The target, an antibiotic biosynthesis monooxygenase from Actinomycetota: MHTVIVTLKAQPGKGQVIVDALAASLPDTRAYAGCKLVETYVDEDDPDTIILWEKWDERASQGTYMAWRGTQTPSPELAGALAAAPTFVHYTLKPGV

The starting nanobody, numbered sequentially along its chain: QVQLVESGGGLVQAGGSLRLSCAASGFTSGIYQAGWYRQAPGKEREFVAAIEISVGITYYADSVKGRFTISRDNAKNTVYLQMNSLKPEDTAVYYCAVLVLEGPGSGFQITYWGQGTQVTVSS

In silico complex, binder last:
Amino acid sequence: MHTVIVTLKAQPGKGQVIVDALAASLPDTRAYAGCKLVETYVDEDDPDTIILWEKWDERASQGTYMAWRGTQTPSPELAGALAAAPTFVHYTLKPGV
Amino acid sequence: QVQLVESGGGLVQAGGSLRLSCAASGFTSGIYQAGWYRQAPGKEREFVAAIEISVGITYYADSVKGRFTISRDNAKNTVYLQMNSLKPEDTAVYYCAVLVLEGPGSGFQITYWGQGTQVTVSS
């Protein structure tokens, strides 16, 4: 089981635009081979900071999903609302901690 | 201007080897993943191999595991595909692809494609 945290920074006041765009696109993410969980969180102190908490069978599953997503039509709503490039951080689970 | 320049394709007998190169230029930020895809006549373009540029982690389609190796030279902004033990079914146009994470005005991510290089494997 592999964990990825994605951070999205919205332009000022556009956090909800990001959330709405994700609601439309994340069903395809959840359906992709090896995806086990995707949850969206909004920073309580900054509604323009959004994170995705993703779990995948393995890192390669997420990597091939990114390659596949790159062949798909981009969301113009998401494009218009981002202030910065998304960041991706990959984590190892520490069992028993 | 973003450019991907592919080289190394050609005609080779089954069991032979080829090395493809993809030189990337004009990227100012954010290459997340680079890779190779292929398309045979009458078929959809399919994933072959990819590498995460910053950390060097590689991914392969099952059909090429153990035979193909993807690598990078970050100093030259170049990605390579070493293709060994080639089979007639590997015959295709091979495309270099670069995935960039983009922010304002460009979307979540963008893929740039090369023009393709022909690989023909004769039996």

The site included helical target residues from Arg59 to Ala79, a loop from Leu82 to Pro86, and strand residues Val6, Leu8, Phe88 and His90. All structures and binding outcomes here were computed, and none was measured.

Step 1 combined p.Tyr32Val and p.Tyr59Lys, and predicted affinity decreased sharply. Binder Tyr32 had lain against target Met66 and hydrogen-bonded to target His90, while binder Tyr59 covered target Ala60, Gly63 and Thr64. The variant could not be placed reliably, perhaps because both rings were gone.

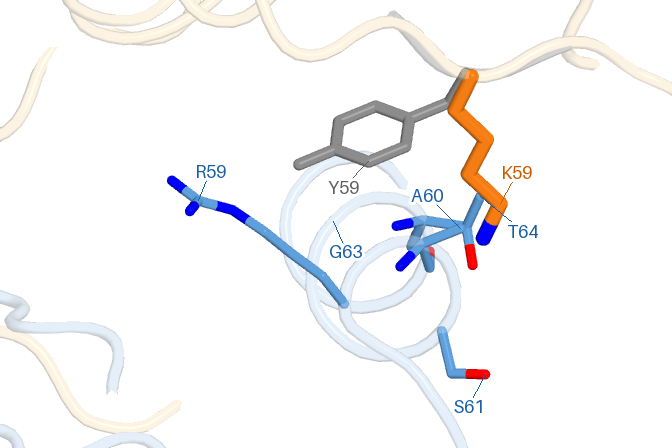
The p.Tyr59Lys replacement overlaid on the earlier pose (old side chain gray, new orange), with target Arg59, Ala60, Gly63 and Thr64 in blue. Each close-up shows one of several predicted models, with close polar atoms joined by dashes; the discussion ignores those that don't recur across predictions.

In step 2, p.Gly103Asn, p.Gly107Lys and p.Phe108Pro had a negative predicted effect. Binder Phe108 had filled a hydrophobic patch of target Val6, Leu8, Leu78, Pro86 and Phe88. Proline reached only target Ala79 and Pro86, and the lysine's contact with target Pro74 apparently did not compensate.

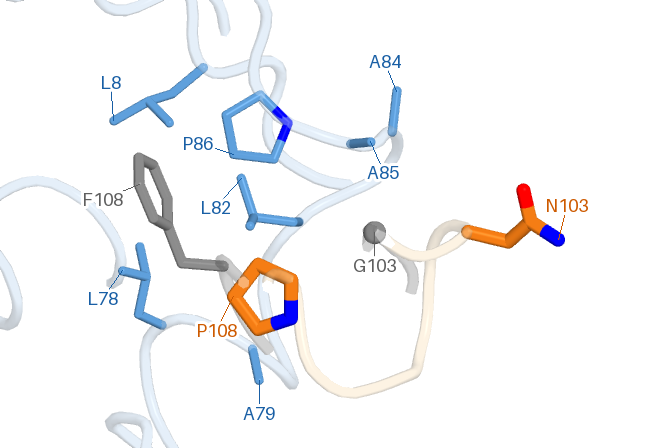
The p.Phe108Pro and p.Gly103Asn replacements with target Leu8, Leu78, Ala79 and Pro86.

Step 3, with p.Glu102Trp, p.Gly103Tyr and p.Pro104Ile, was predicted to destabilize the complex. Tryptophan spread along target Leu82 to Ala85, but isoleucine lost proline's hold on target Ala83 and Ala84. Binder Gly105 also lost its backbone hydrogen bond to target Ala79, suggesting that CDR3 had shifted.

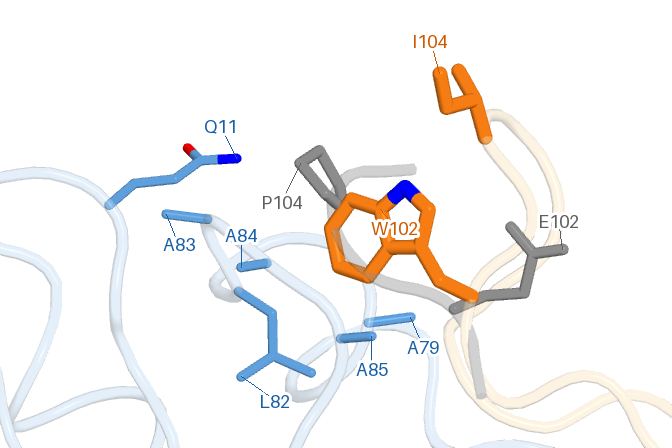
The p.Glu102Trp and p.Pro104Ile replacements beside target Leu82 to Ala85.

Step 4 tried p.Pro104Phe, p.Gly107Glu and p.Phe108Tyr, and predicted affinity decreased. Binder Phe104 found no stable partner, and Tyr108 sat on target Leu78, Ala79, Leu82 and Pro86 without reaching the strands. The glutamate met target Pro74, while CDR3 traded its backbone bond to target Ala79 for one to Ala84.

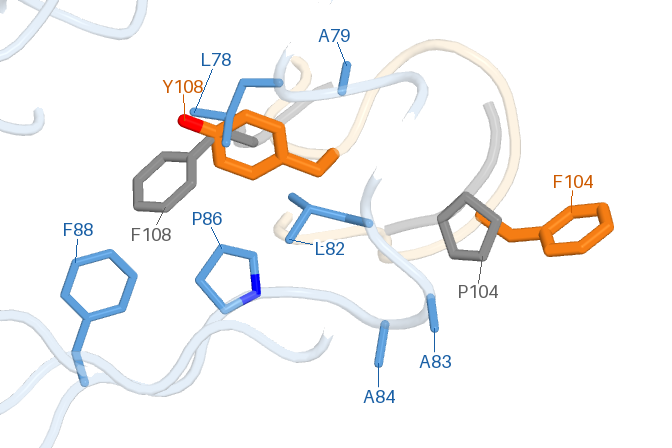
The p.Phe108Tyr and p.Pro104Phe replacements with target Leu78, Leu82, Ala83 and Pro86.

With p.Glu102Pro and p.Ser106Val in step 5, predicted affinity was essentially unchanged. Both positions only grazed the target before and after, near its Ala85 and Ala79 respectively. The starting sequence remained the working design.

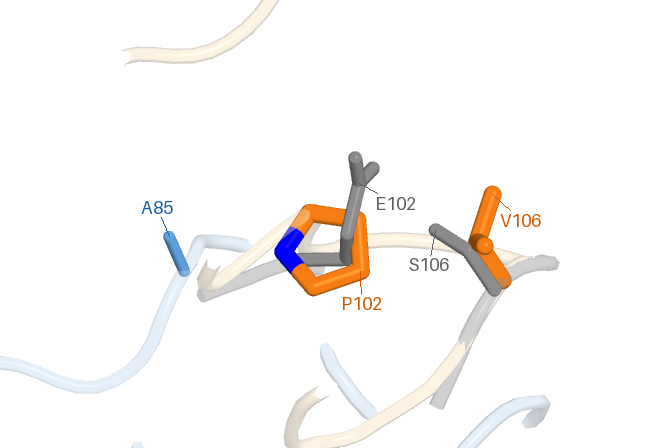
The p.Glu102Pro and p.Ser106Val replacements with target Ala85.

Step 6 brought p.Glu52Asp, p.Leu101Val and p.Gly105Ile, with a strongly negative predicted effect. The original residues had supplied, in order, a salt bridge to target Arg59, packing on target Phe88 and the backbone bond to target Ala79. No dependable pose emerged to show which change mattered.

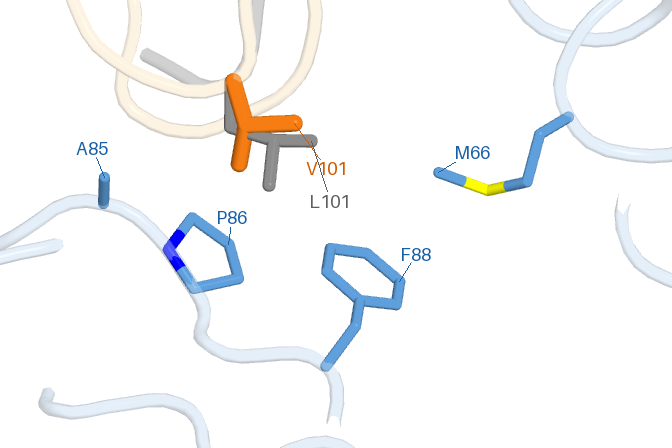
The p.Leu101Val replacement with target Met66, Pro86 and Phe88.

In step 7, p.Gln33Leu, p.Gly103Val and p.Thr111Ser decreased predicted affinity. Binder Gln33 and Thr111 had hydrogen-bonded to the target backbone at Gly63 and Gly70. Leucine, whose side chain cannot make such a bond, leaned on target Met66 instead, and serine made no lasting contact.

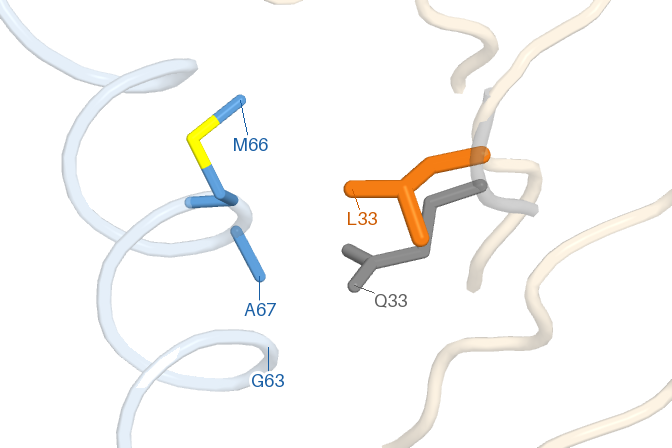
The p.Gln33Leu replacement beside target Gly63, Met66 and Ala67.

Step 8, with p.Tyr59Leu, p.Phe108Tyr and p.Gln109Leu, was predicted to stabilize the complex and became the working design. Binder Leu59 still covered target Ala60 and Gly63, and Tyr108 rested on target Leu78, Leu82 and Pro86. Binder Leu109 gave up glutamine's bond to the backbone of target Met66 but packed against that residue and Arg69. Nonpolar cover for the methionine may have helped, though no replacement was tested alone.

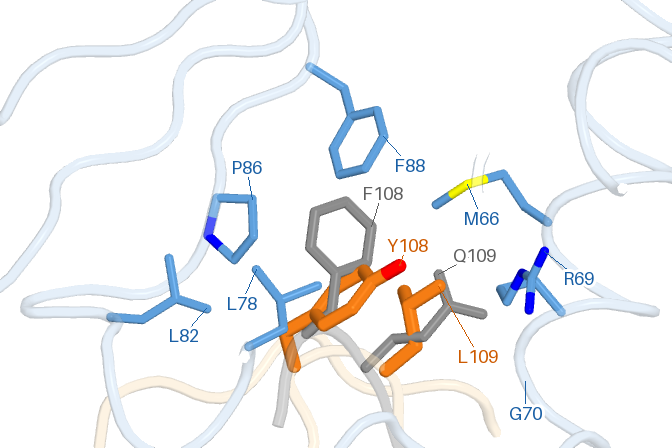
The p.Phe108Tyr and p.Gln109Leu replacements with target Met66, Arg69, Leu78 and Pro86.

Step 9 introduced p.Tyr32Ala, p.Gln33Arg and p.Ile57Phe, and predicted affinity fell steeply. The old residues had engaged target Met66, Gly63 and Arg59, respectively. As in step 1, a variant lacking binder Tyr32 had no trustworthy pose, although the other replacements could have contributed.

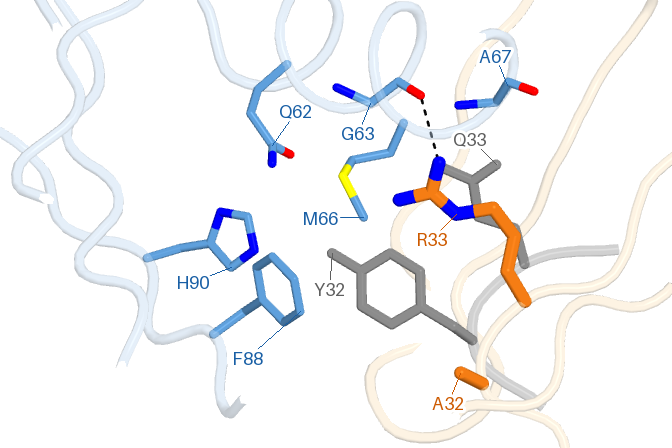
The p.Gln33Arg and p.Tyr32Ala replacements with target Gly63, Met66 and His90.

For p.Gly30Asn and p.Ile57Met in step 10, the predicted effect was positive, and both were carried forward. Binder position 30 stayed off the target, and methionine lay against target Arg59 as isoleucine had. These contacts did not explain the gain.

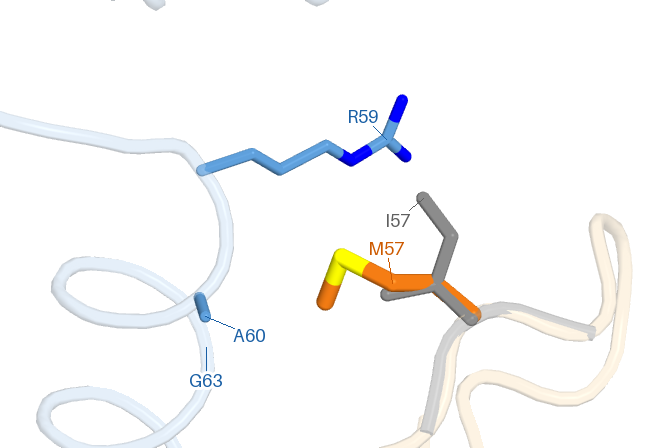
The p.Ile57Met replacement beside target Arg59, Ala60 and Gly63.

In step 11, p.Gly105Ile, p.Tyr108Ser and p.Leu109Ala were predicted to destabilize the complex greatly. The backbone bond to target Ala79, absent in step 8 but since regained, disappeared. Serine left the hydrophobic patch uncovered and alanine only brushed target Met66 and Gly70, so both were probably too small.

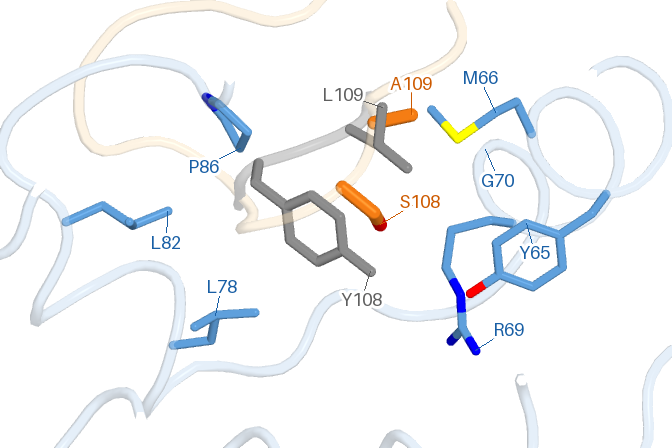
The p.Tyr108Ser and p.Leu109Ala replacements with target Met66, Arg69, Leu78 and Pro86.

Step 12 paired p.Glu52Gly with p.Ser106Arg, for a large decrease in predicted affinity. Binder Ser106 had been peripheral, whereas Glu52 had paired with target Arg59. Losing that charge partner was a plausible cause, but the variant's pose was too uncertain to tell.

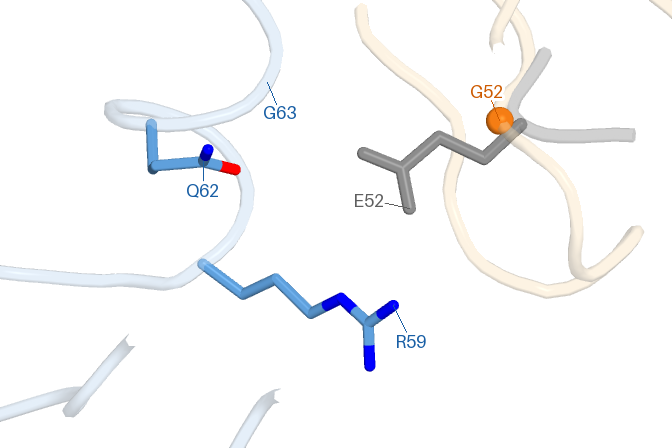
The p.Glu52Gly replacement overlaid on the earlier pose, with target Arg59, Gln62 and Gly63.

Step 13 tested p.Gln33Arg, p.Gly103Ser and p.Pro104Met, and the predicted effect was strongly negative. Arginine kept the bond to target Gly63, but methionine lost proline's contact with target Ala83. The binder's framework residues Tyr37 and Phe47 slid from target Ala67 toward Thr64 and Ala60, suggesting a change in seating.

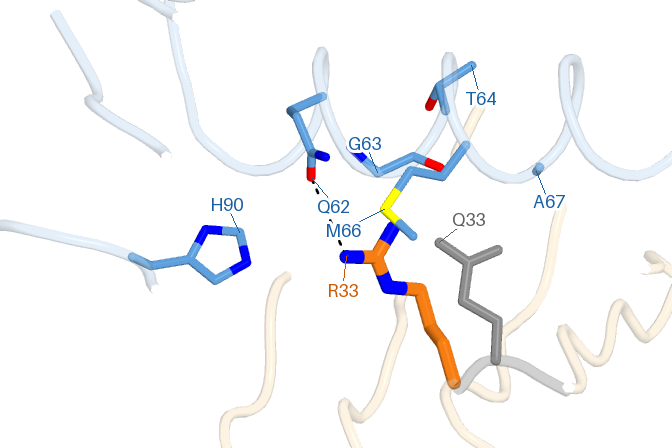
The p.Gln33Arg replacement with target Gly63, Thr64 and Ala67.

With p.Ile53Val, p.Leu59Tyr and p.Leu99Ile in step 14, predicted affinity decreased markedly. Tyrosine gained a hydrogen bond to target Arg59, and isoleucine reached target Ala67 as well as Met66. However, binder Tyr37 lost its bond to the backbone of target Ala67 and its contact with target Thr71, possibly a poor exchange.

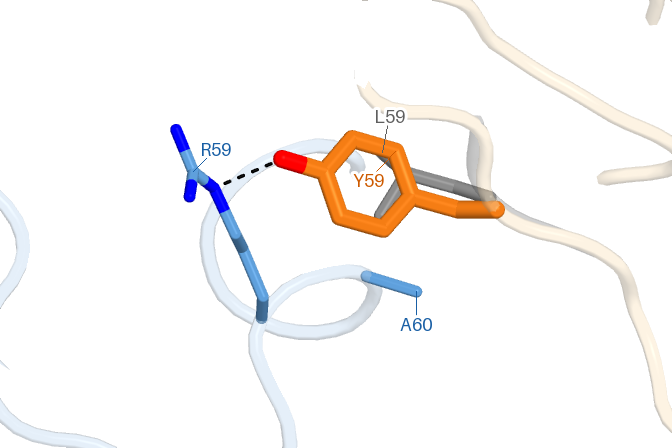
The p.Leu59Tyr replacement with target Arg59 and Ala60, the old binder overlaid on the new pose.

Step 15 made p.Glu52Asp, p.Gly107Ser and p.Tyr108Phe, with a negative predicted effect. Aspartate preserved the salt bridge, serine met target Pro74, and phenylalanine added contacts with target Leu8 and Phe88. Nothing in these contacts accounted for the decline.

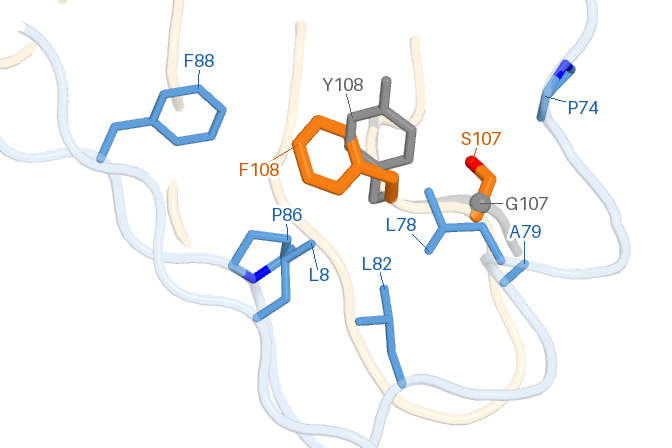
The p.Tyr108Phe and p.Gly107Ser replacements with target Leu8, Pro74 and Phe88.

In step 16, p.Leu99Ile and p.Gly103Ser were predicted to destabilize the complex severely. Binder position 99 moved from target Met66 to Ala67, and position 103 lost its light touch on target Ala84 and Ala85. Both replacements had appeared in earlier large losses, so either isoleucine's branching near the backbone or the loss of glycine's flexibility may have hurt.

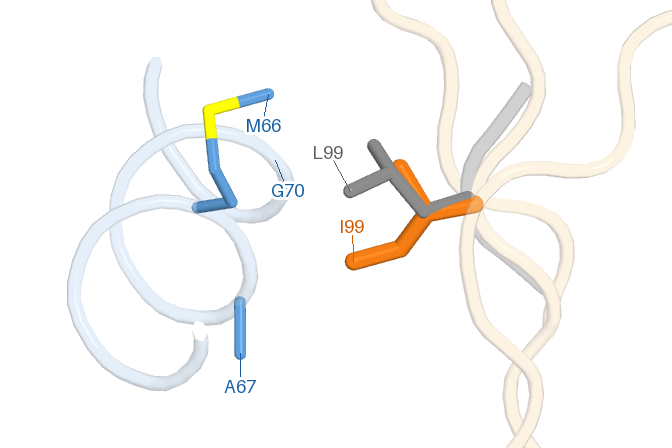
The p.Leu99Ile replacement beside target Met66, Ala67 and Gly70.

Step 17 combined p.Glu52Leu, p.Gly103Ile and p.Ile110Phe, and predicted affinity dropped sharply. Isoleucine gained packing on target Leu82, Ala84 and Ala85, while phenylalanine found no regular partner. Leucine could not form the salt bridge to target Arg59, a loss that may have outweighed the new packing.

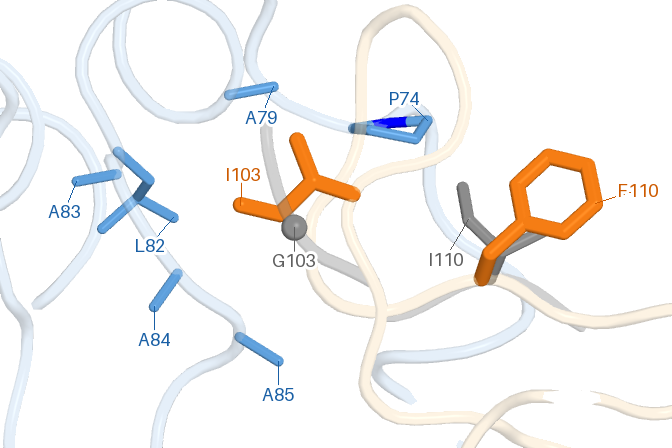
The p.Gly103Ile and p.Ile110Phe replacements with target Pro74, Leu82, Ala84 and Ala85.

In step 18, p.Ala34Ile, p.Glu102Gly and p.Ser106Gly increased predicted affinity and entered the working design. None of these positions touched the target more than lightly, before or after. Elsewhere, binder Tyr32 gained a hydrogen bond to target Gln62, and binder Tyr37 and Phe47 gained packing on target Ala67 and Thr64, although binder Leu99 left target Met66. The benefit was probably indirect, perhaps through how the loops settled.

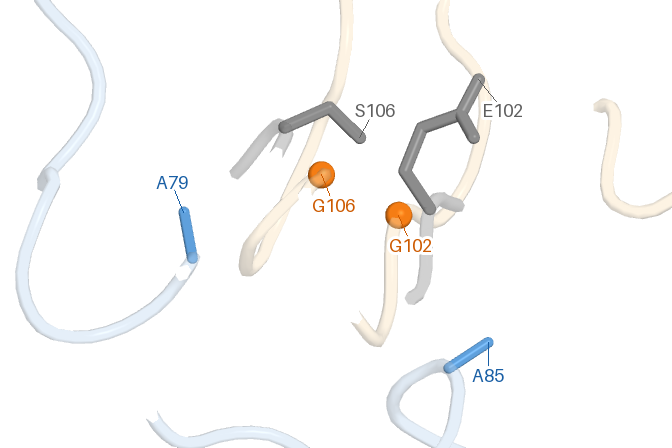
The p.Glu102Gly and p.Ser106Gly replacements with target Ala79 and Ala85.

Step 19 tried p.Ile31Pro, p.Leu59Tyr and p.Gly105Ser, with a strongly negative predicted effect. Tyrosine added contact with target Arg59, but serine lost the backbone bond to target Ala79. Proline stayed off the target, yet may have disturbed neighbouring binder Tyr32, which lost its bond to target Gln62.

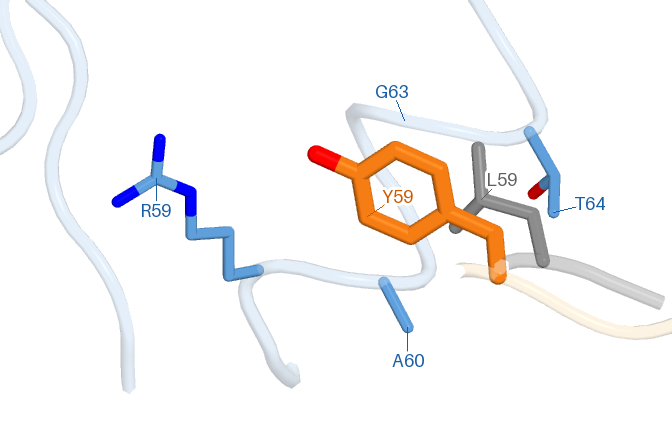
The p.Leu59Tyr replacement beside target Arg59, Ala60 and Gly63.

The best design came from step 18, with predicted affinity far above that of the start: QVQLVESGGGLVQAGGSLRLSCAASGFTSNIYQIGWYRQAPGKEREFVAAIEISVGMTLYADSVKGRFTISRDNAKNTVYLQMNSLKPEDTAVYYCAVLVLGGPGGGYLITYWGQGTQVTVSS

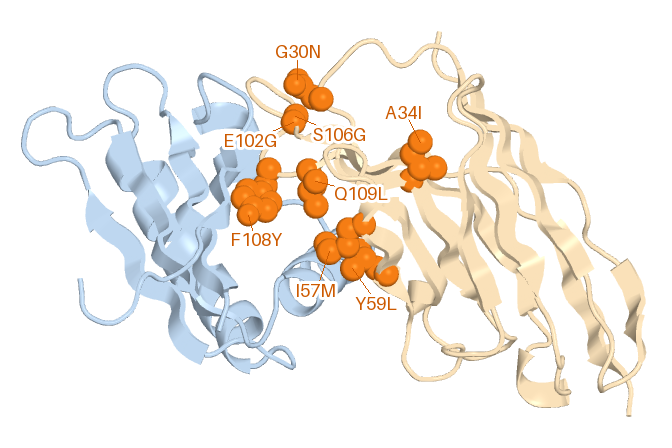
The whole final complex, target pale blue and binder pale orange, with side chains that differ from the start as orange spheres.

Overall, the predictions favored a CDR3 that covered the target's hydrophobic surface. That meant an aromatic residue at binder position 108, finally tyrosine against target Leu8, Met66, Pro86 and Phe88, with leucines at binder positions 99, 101 and 109. Binder Pro104 fitted target Ala83 and Ala84, and binder Gly105 allowed the backbone bond to target Ala79.

Along the target's helical face, they favored hydrogen bonds from binder Tyr32, Gln33, Tyr37 and Thr111, aromatic framework packing from Phe47 and Trp113, and nonpolar Met57 and Leu59. Glutamate appeared the safest choice at binder position 52, although its salt bridge was not among the final contacts.

The predictions disfavored variants that shrank binder positions 32, 108 or 109, put isoleucine at 99, or replaced Gly103, Pro104 or Gly105, even when new contacts appeared. Because replacements always came in groups, each of these preferences remained an inference.